# Shaping a minibinder against a DUF4844 protein

The target is a DUF4844 domain-containing protein from Bacteroidota: MKTISILYFVLFNLSIFSCAQEKTINKDSQKMFTEFTQKDKFNKDESLFYPGLEDKNIQSNLTKEINKLAKTFESIQSSKNPSSDFYLKAIESSLKTIEKYDLDTENRTRVANYIEELMDIVELESSNGLLNNYVYGFDPTKK

The starting binder has 80 residues: MDLKELAERVKEIADKLGVKVTIEIHEGGYITVFAENSGPVTIDEDDLKDNAPDPKSEEDIEKRVEAVLKKVEELLKKSQ

Here is the predicted structure of the unmutated complex.
């Protein structure tokens, strides 16, 4: 038992980076979600020449919807059976809610960029065309 | 309002509709409802309080809860 633990400790130091990274990644994900939800959104950004949203009610409602999507992402990540399908359906539902604000292309792109930040937190590699279709209005699928 | 009570009311709706759901209650003051075909739905404090005329009134809060539960019911119906 102790001899195996010592040998496992030496080999485990090489694997401990992986185990510690997994635990750190979980703590980092919680921190990333917290930082994401605390971040002001759609404010003027002179470094990007972005004027910000003029309608403060739209800005507030969009921020609430995007932050609710972050909560949904965190719930999926911590669930027993996380799946890409749950993330994609959550994105689709949030985008349908946001469509009523009739945003211009610059602001639709900013919404998509916020959602890509959430995708990065949970390591979702593709929105399966949802974000591109939202920003550009192009349907890549034929019926 | 008690998140456990909210979750129980969602479960009753799902059972009446014959929709299988899993409900997670989170310490941050929200619940997330997992239904297979409708995708996950989160109900948070903003859903329960932002549009109430008096957020401290229990009657206004109950009306908001009923409105949220109706939205959840419609989403669960679409998952069928």
């Amino acid at each position: 038992m102790k001899t195996i633990s010592i040998l496992y400790f030496v080999l485990f130091n090489l694997s401990i980076f992986s185990c510690a990274q997994e635990k750190t990644i979980n703590k980092d994900s919680q921190k990333m979600f917290t930082e994401f939800t605390q971040k002001d959104k759609f404010n003027k950004d002179e470094s990007l020449f972005y004027p910000g949203l003029e309608d403060k009610n739209i800005q507030s409602n969009l921020t609430k919807e995007i932050n609710k999507l972050a909560k949904t992402f965190e719930s999926i990540q911590s669930s027993k059976n996380p799946s890409s399908d749950f993330y994609l359906k959550a994105i689709e539902s949030s985008l349908k809610t946001i469509e009523k604000y009739d945003l211009d292309t610059e602001n639709r792109t900013r919404v998509a960029n916020y959602i890509e930040e959430l995708m990065d937190i949970v390591e979702l590699e593709s929105s399966n065309g949802l974000l591109n279709n939202y920003v550009y209005g192009f349907d890549p699928t034929k019926k | 309002m008690d998140l456990k009570e909210l979750a129980e009311r969602v479960k009753e709706i799902a059972d009446k509709l014959g929709v299988k759901v899993t409900i997670e209650i989170h310490e941050g003051g929200y619940i997330t409802v997992f239904a297979e075909n409708s995708g996950p739905v989160t109900i948070d404090e903003d859903d329960l309080k932002d549009n109430a005329p008096d957020p401290k009134s229990e009657e206004d809060i109950e009306k908001r809860v009923e409105a949220v539960l109706k939205k959840v019911e419609e989403l669960l119906k679409k998952s069928q």

The site is mostly helical. Target lysines K64, K68 and K71 meet an acidic binder loop, while the binder's strands and P40 cover target T72, S75, I76, S79 and F86. All structures and binding outcomes here are predicted, not measured.

Mutations always refer to the binder. Each set is made on the working design, the best so far, and is kept only if it improves on it.

## The strands and nearby loops

Design 1 combines H26R, F34L, P40A and I61V. Binder H26 hydrogen-bonds to target S75, F34 and P40 share target I76 and F86, and I61 has no steady contact. Modeled together, the mutations appear to impair binding severely. No reliable pose emerges, so the cause is unclear, though trimming two hydrophobic contacts at once may contribute.

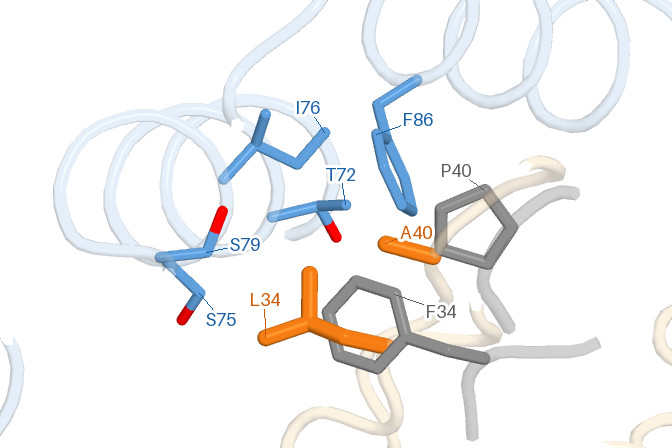
F34L and P40A, with old side chains gray, new ones orange, and target T72, S75, I76, S79 and F86 blue. Throughout, dashed lines are the polar contacts of just the one model drawn; the text follows the consensus of the predictions, so the two can differ.

Design 2 pairs E24V with S38A. E24 rests against target S79, and S38 grazes target K89. With these engineered in, the target is predicted to find the binder a far looser partner. The binder cannot be placed with confidence, and neither mutation can be singled out.

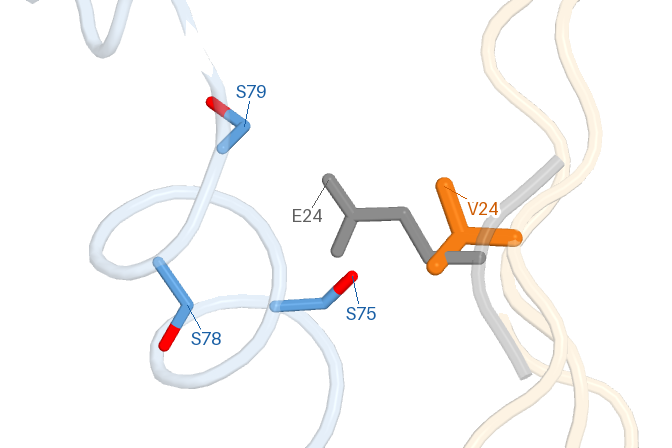
E24V beside target S75, S78 and S79.

Design 3 makes T22E, F34L, N37G and L75M. F34 touches target S75, I76, S79 and F86, N37 brushes target K89, and the other two lack steady contacts. The set is likely beneficial for binding, and this becomes the working design. E22 lies against target S79 and K80, hydrogen-bonding to the latter's backbone, while L34 keeps only target F86. The new anchor may explain the gain, but it is not tested alone.

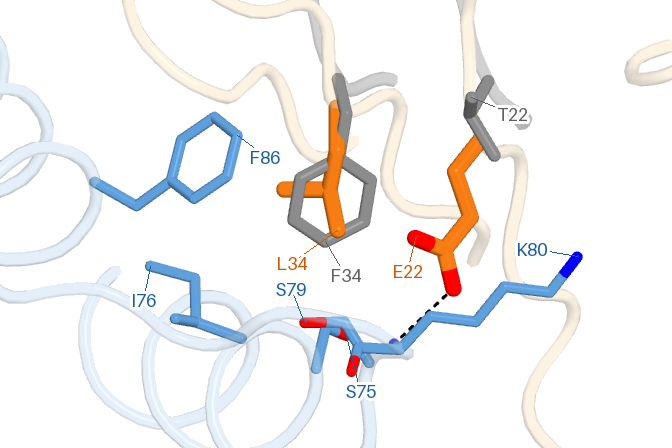
F34L and T22E with target S75, I76, S79, K80 and F86.

## The acidic side chains

Design 4 carries E24L, E36D, D46K and D47R. E24 hydrogen-bonds to target S78 and the backbone of target S79, and E36 skims target F86. D46 touches target K64, and D47 forms a salt bridge with target K68. Once the mutations are introduced, the predicted interaction weakens sharply, leaving no clear pose. Positive charges facing the target's lysines are a plausible cause.

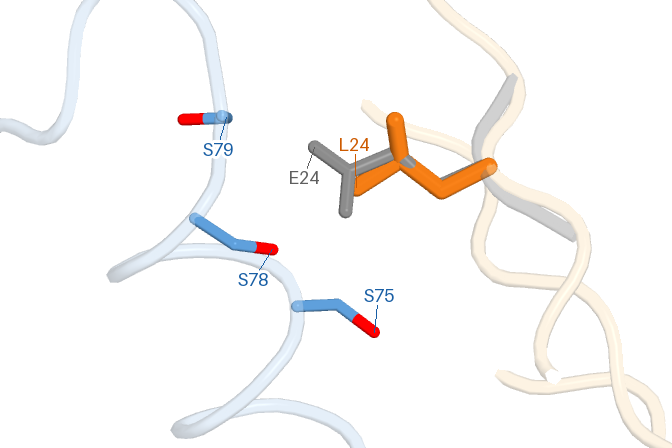
E24L laid onto the earlier design's pose, near target S75, S78 and S79.

Design 5 tries E22F, E36L, G37K and D50E. E22 holds the backbone of target K80, D50 pairs with target K64, and E36 and G37 make only glancing contact. The combination is computed to be very unfavorable for binding. No dependable pose remains, but phenylalanine cannot make glutamate's hydrogen bond, which may matter.

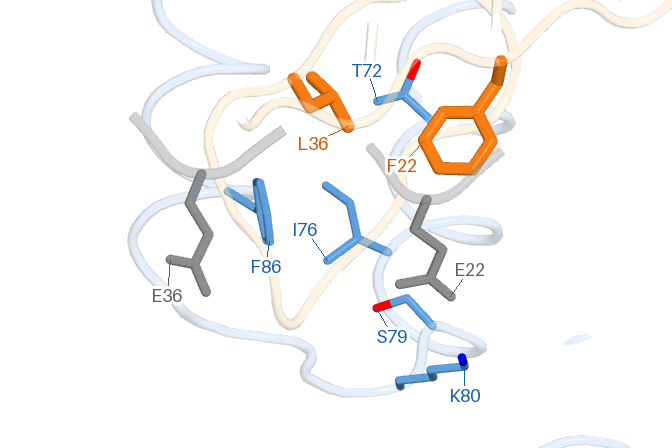
E22F and E36L on the earlier design's pose, with target T72, I76, S79, K80 and F86.

Design 6 brings G37Q, S38M, D44W and D46Y. G37 and S38 brush target K89, D44 forms a salt bridge with target K71, and D46 meets target K64. With these mutations, the binder is expected to bind much less tightly. Its placement becomes uncertain, perhaps because bulky, uncharged rings replace acids that complement the lysines.

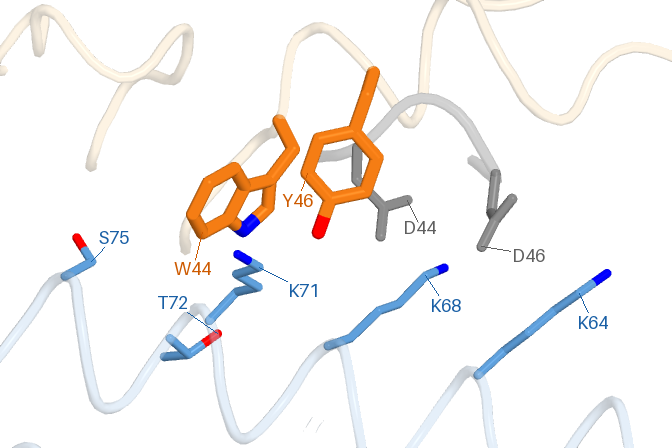
D44W and D46Y among target K64, K68, K71, T72 and S75.

Design 7 combines E24Q, L34F, A35L and D44N. E24 bonds to target S78, L34 touches target F86, A35 grazes it, and D44 pairs with target K71. In the model, this set appears to impair binding greatly, and no convincing pose forms. The amides keep the acids' shape without their charge, so a lost salt bridge is one suspect and added bulk at binder positions 34 and 35 another.

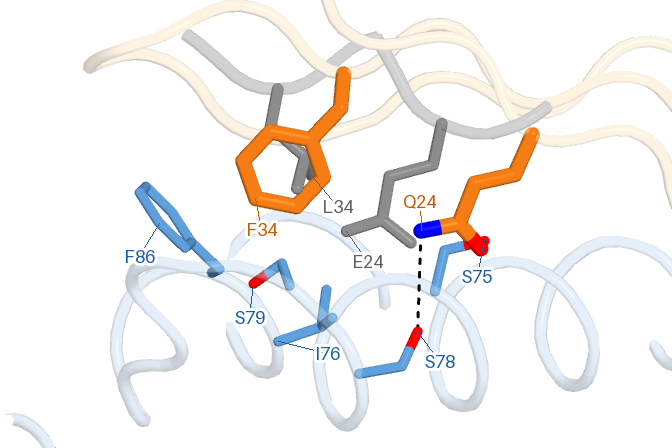
E24Q and L34F near target S75, I76, S78, S79 and F86.

## The first strand

Design 8 makes E22D and E36L. E22 reaches target S79 and K80, while E36 just meets target F86. The target is predicted to find this binder a looser partner. D22 only skims target K80, and L36 adds no firm contact. Aspartate, one carbon shorter, probably cannot reach the backbone that glutamate bonds to.

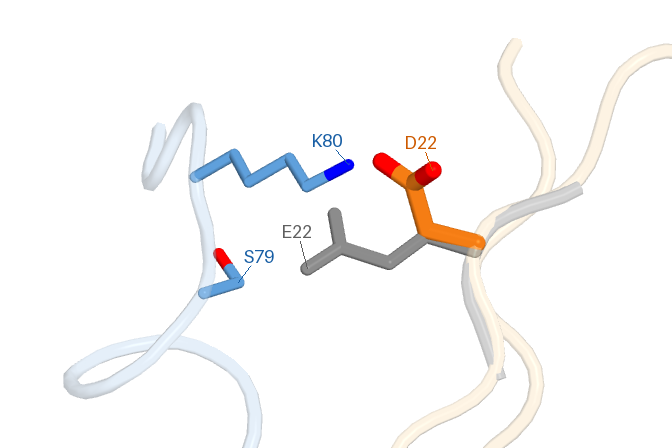
E22D beside target S79 and K80.

Design 9 pairs E24V with A52S. E24 touches target S75 and hydrogen-bonds to target S78 and S79, whereas A52 has no steady contact. The pair is likely beneficial for binding and joins the working design. V24 keeps touching target S75 and S79, and binder H26 switches from target S75 to E74. Since E24V also appears in design 2, its effect may depend on its surroundings, or S38A may account for that earlier loss.

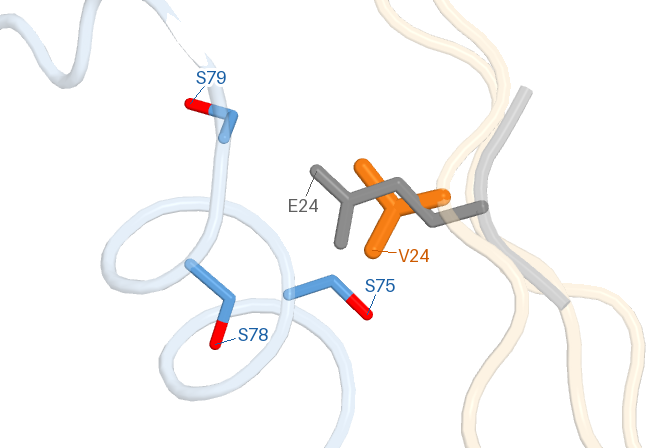
E24V against target S75, S78 and S79.

Design 10 introduces E22I and P40M. E22 bonds to target K80, and P40 nestles among target T72, F86, K89 and A90. Once both are in, the modeled interaction weakens greatly, with no trustworthy pose. Isoleucine's side chain cannot hydrogen-bond, and methionine lacks proline's compact, rigid ring, so either could be responsible.

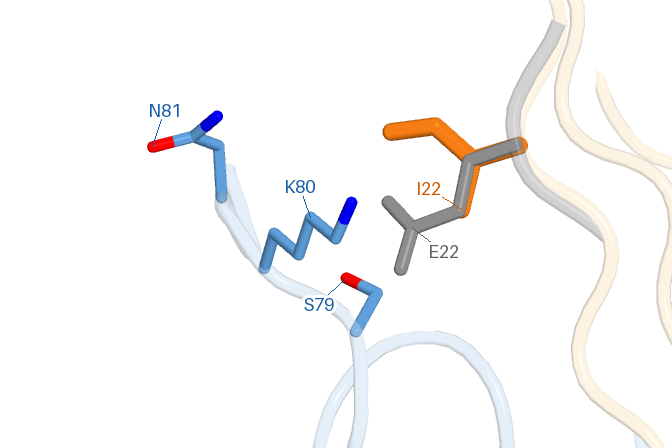
E22I laid onto the earlier design's pose, near target S79, K80 and N81.

## Across the sheet

Design 11 makes L34V and T42L. L34 contacts target F86, while T42 lies against target K68 and hydrogen-bonds to target T72. The pair is predicted to be strongly unfavorable for binding. There is no settled pose to inspect, but losing threonine's hydroxyl probably hurts, and valine may fall short of target F86.

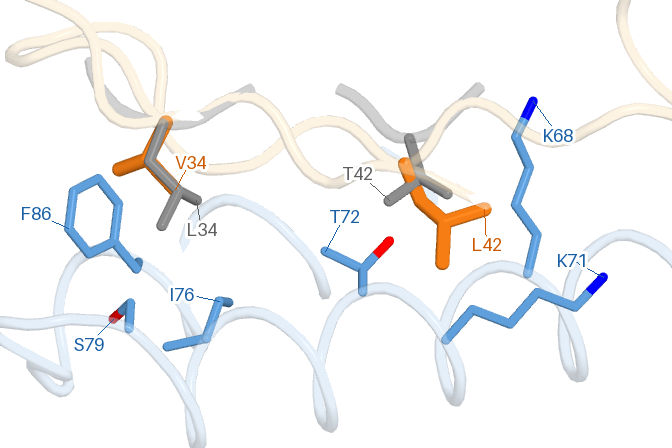
T42L and L34V on the earlier design's pose, with target K68, K71, T72 and F86.

Design 12 tries Y30T and S38I. Y30 leans on target K71 and hydrogen-bonds to target E74, and S38 grazes target F86 and K89. With these, the binder is expected to bind far less tightly. T30 still touches target K71, but binder positions 30 and 26 lose their hydrogen bonds to target E74, and binder D44 loses its salt bridge. The tyrosine may organize this polar network.

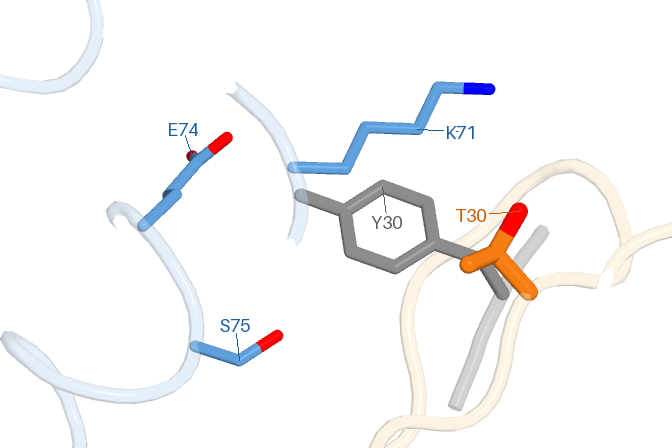
Y30T with target K71, E74 and S75.

Design 13 carries H26Y and S38E. H26 hydrogen-bonds to target E74, and S38 sits at the fringe of target F86 and K89. As modeled, the pair appears to impair binding. Y26 touches target E74 without the hydrogen bond, while E38 stays peripheral, so the missing bond is a reasonable explanation.

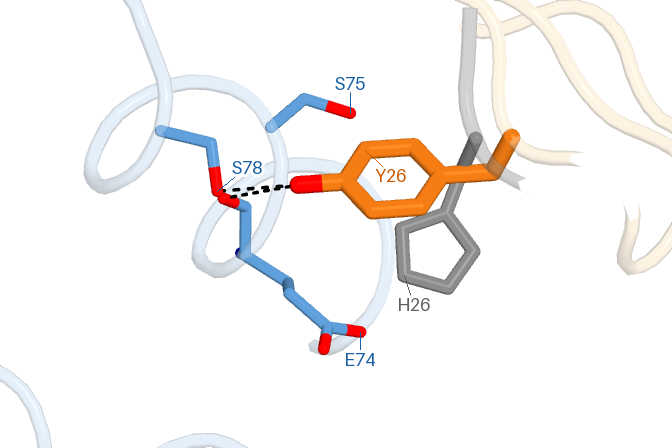
H26Y near target E74, S75 and S78.

## The third strand and the scaffold

Design 14 makes L48I and S79A, in a binder loop and the binder's second helix. Neither old residue steadily touches the target. With both built in, the target is predicted to find the binder a tighter partner, and this becomes the working design. The new residues make no steady contact either, so contacts do not explain the gain.

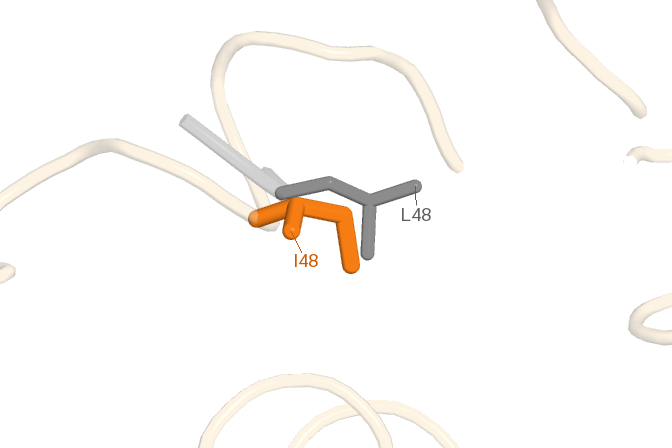
L48I, with no target residue close enough to draw.

Design 15 pairs G37N with T42H. G37 brushes target K89, and T42 hydrogen-bonds to target T72 and, through a backbone bond, target K68. Relative to the working design, the pair is likely very detrimental to binding. H42 touches target K68 and K71 but makes neither bond, and binder D44 loses its salt bridge. As with leucine, a larger side chain without the hydroxyl seems a poor fit.

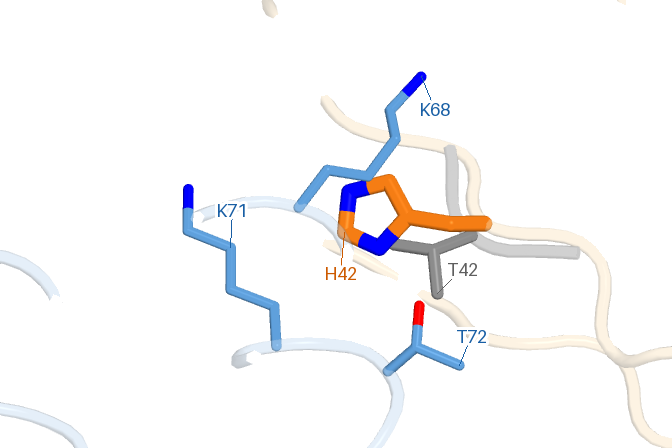
T42H among target K68, K71 and T72.

Design 16 makes K56Q alone, at a loop position with no steady target contact. Once it is introduced, the predicted interaction strengthens, and the mutation is kept. Q56 gains no steady contact. Removing a positive charge might help against a lysine-rich site, but the contacts offer no explanation.

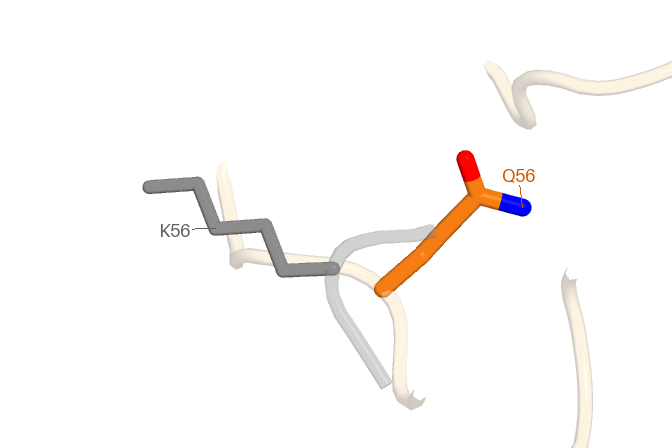
K56Q, with no target residue near enough to show.

## What this target wants

Design 16 is the best overall, with a confidently modeled interface and far better predicted binding than the start. It carries T22E, E24V, F34L, N37G, L48I, A52S, K56Q, L75M and S79A.

Its sequence is: MDLKELAERVKEIADKLGVKVEIVIHEGGYITVLAEGSGPVTIDEDDIKDNSPDPQSEEDIEKRVEAVLKKVEEMLKKAQ

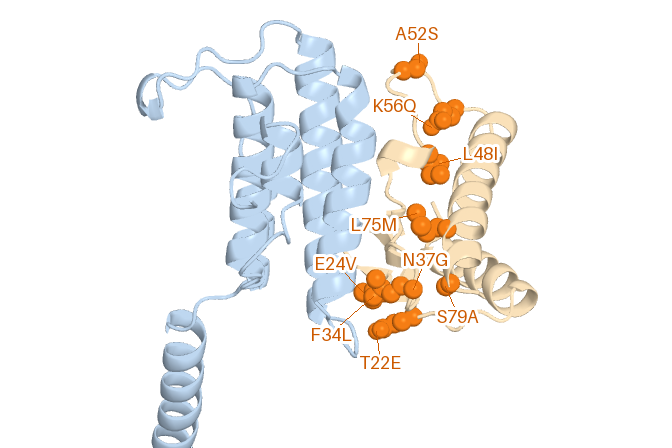
The final complex, with the target pale blue, the binder pale orange, and side chains that differ from the start as orange spheres.

The predictions favor acids at binder positions 44, 46 and 47, facing target K71, K64 and K68. They also favor hydrogen-bonding side chains of matching reach: glutamate at 22 for the backbone of target K80, histidine at 26 and tyrosine at 30 for target E74, and threonine at 42 for target T72. Binder T32, never mutated, bonds to target S75. Modest nonpolar residues complete the surface, with V24 against target S75 and S79, and L34 and P40 on target F86.

Most mutations come in groups, so individual lessons remain inferences. Still, the predictions argue against neutralizing or reversing the acidic loop, shortening binder E22 or making it hydrophobic, and replacing binder Y30, P40 or T42. Every design that changes binder S38 also fares worse, so even that light contact may be best left alone.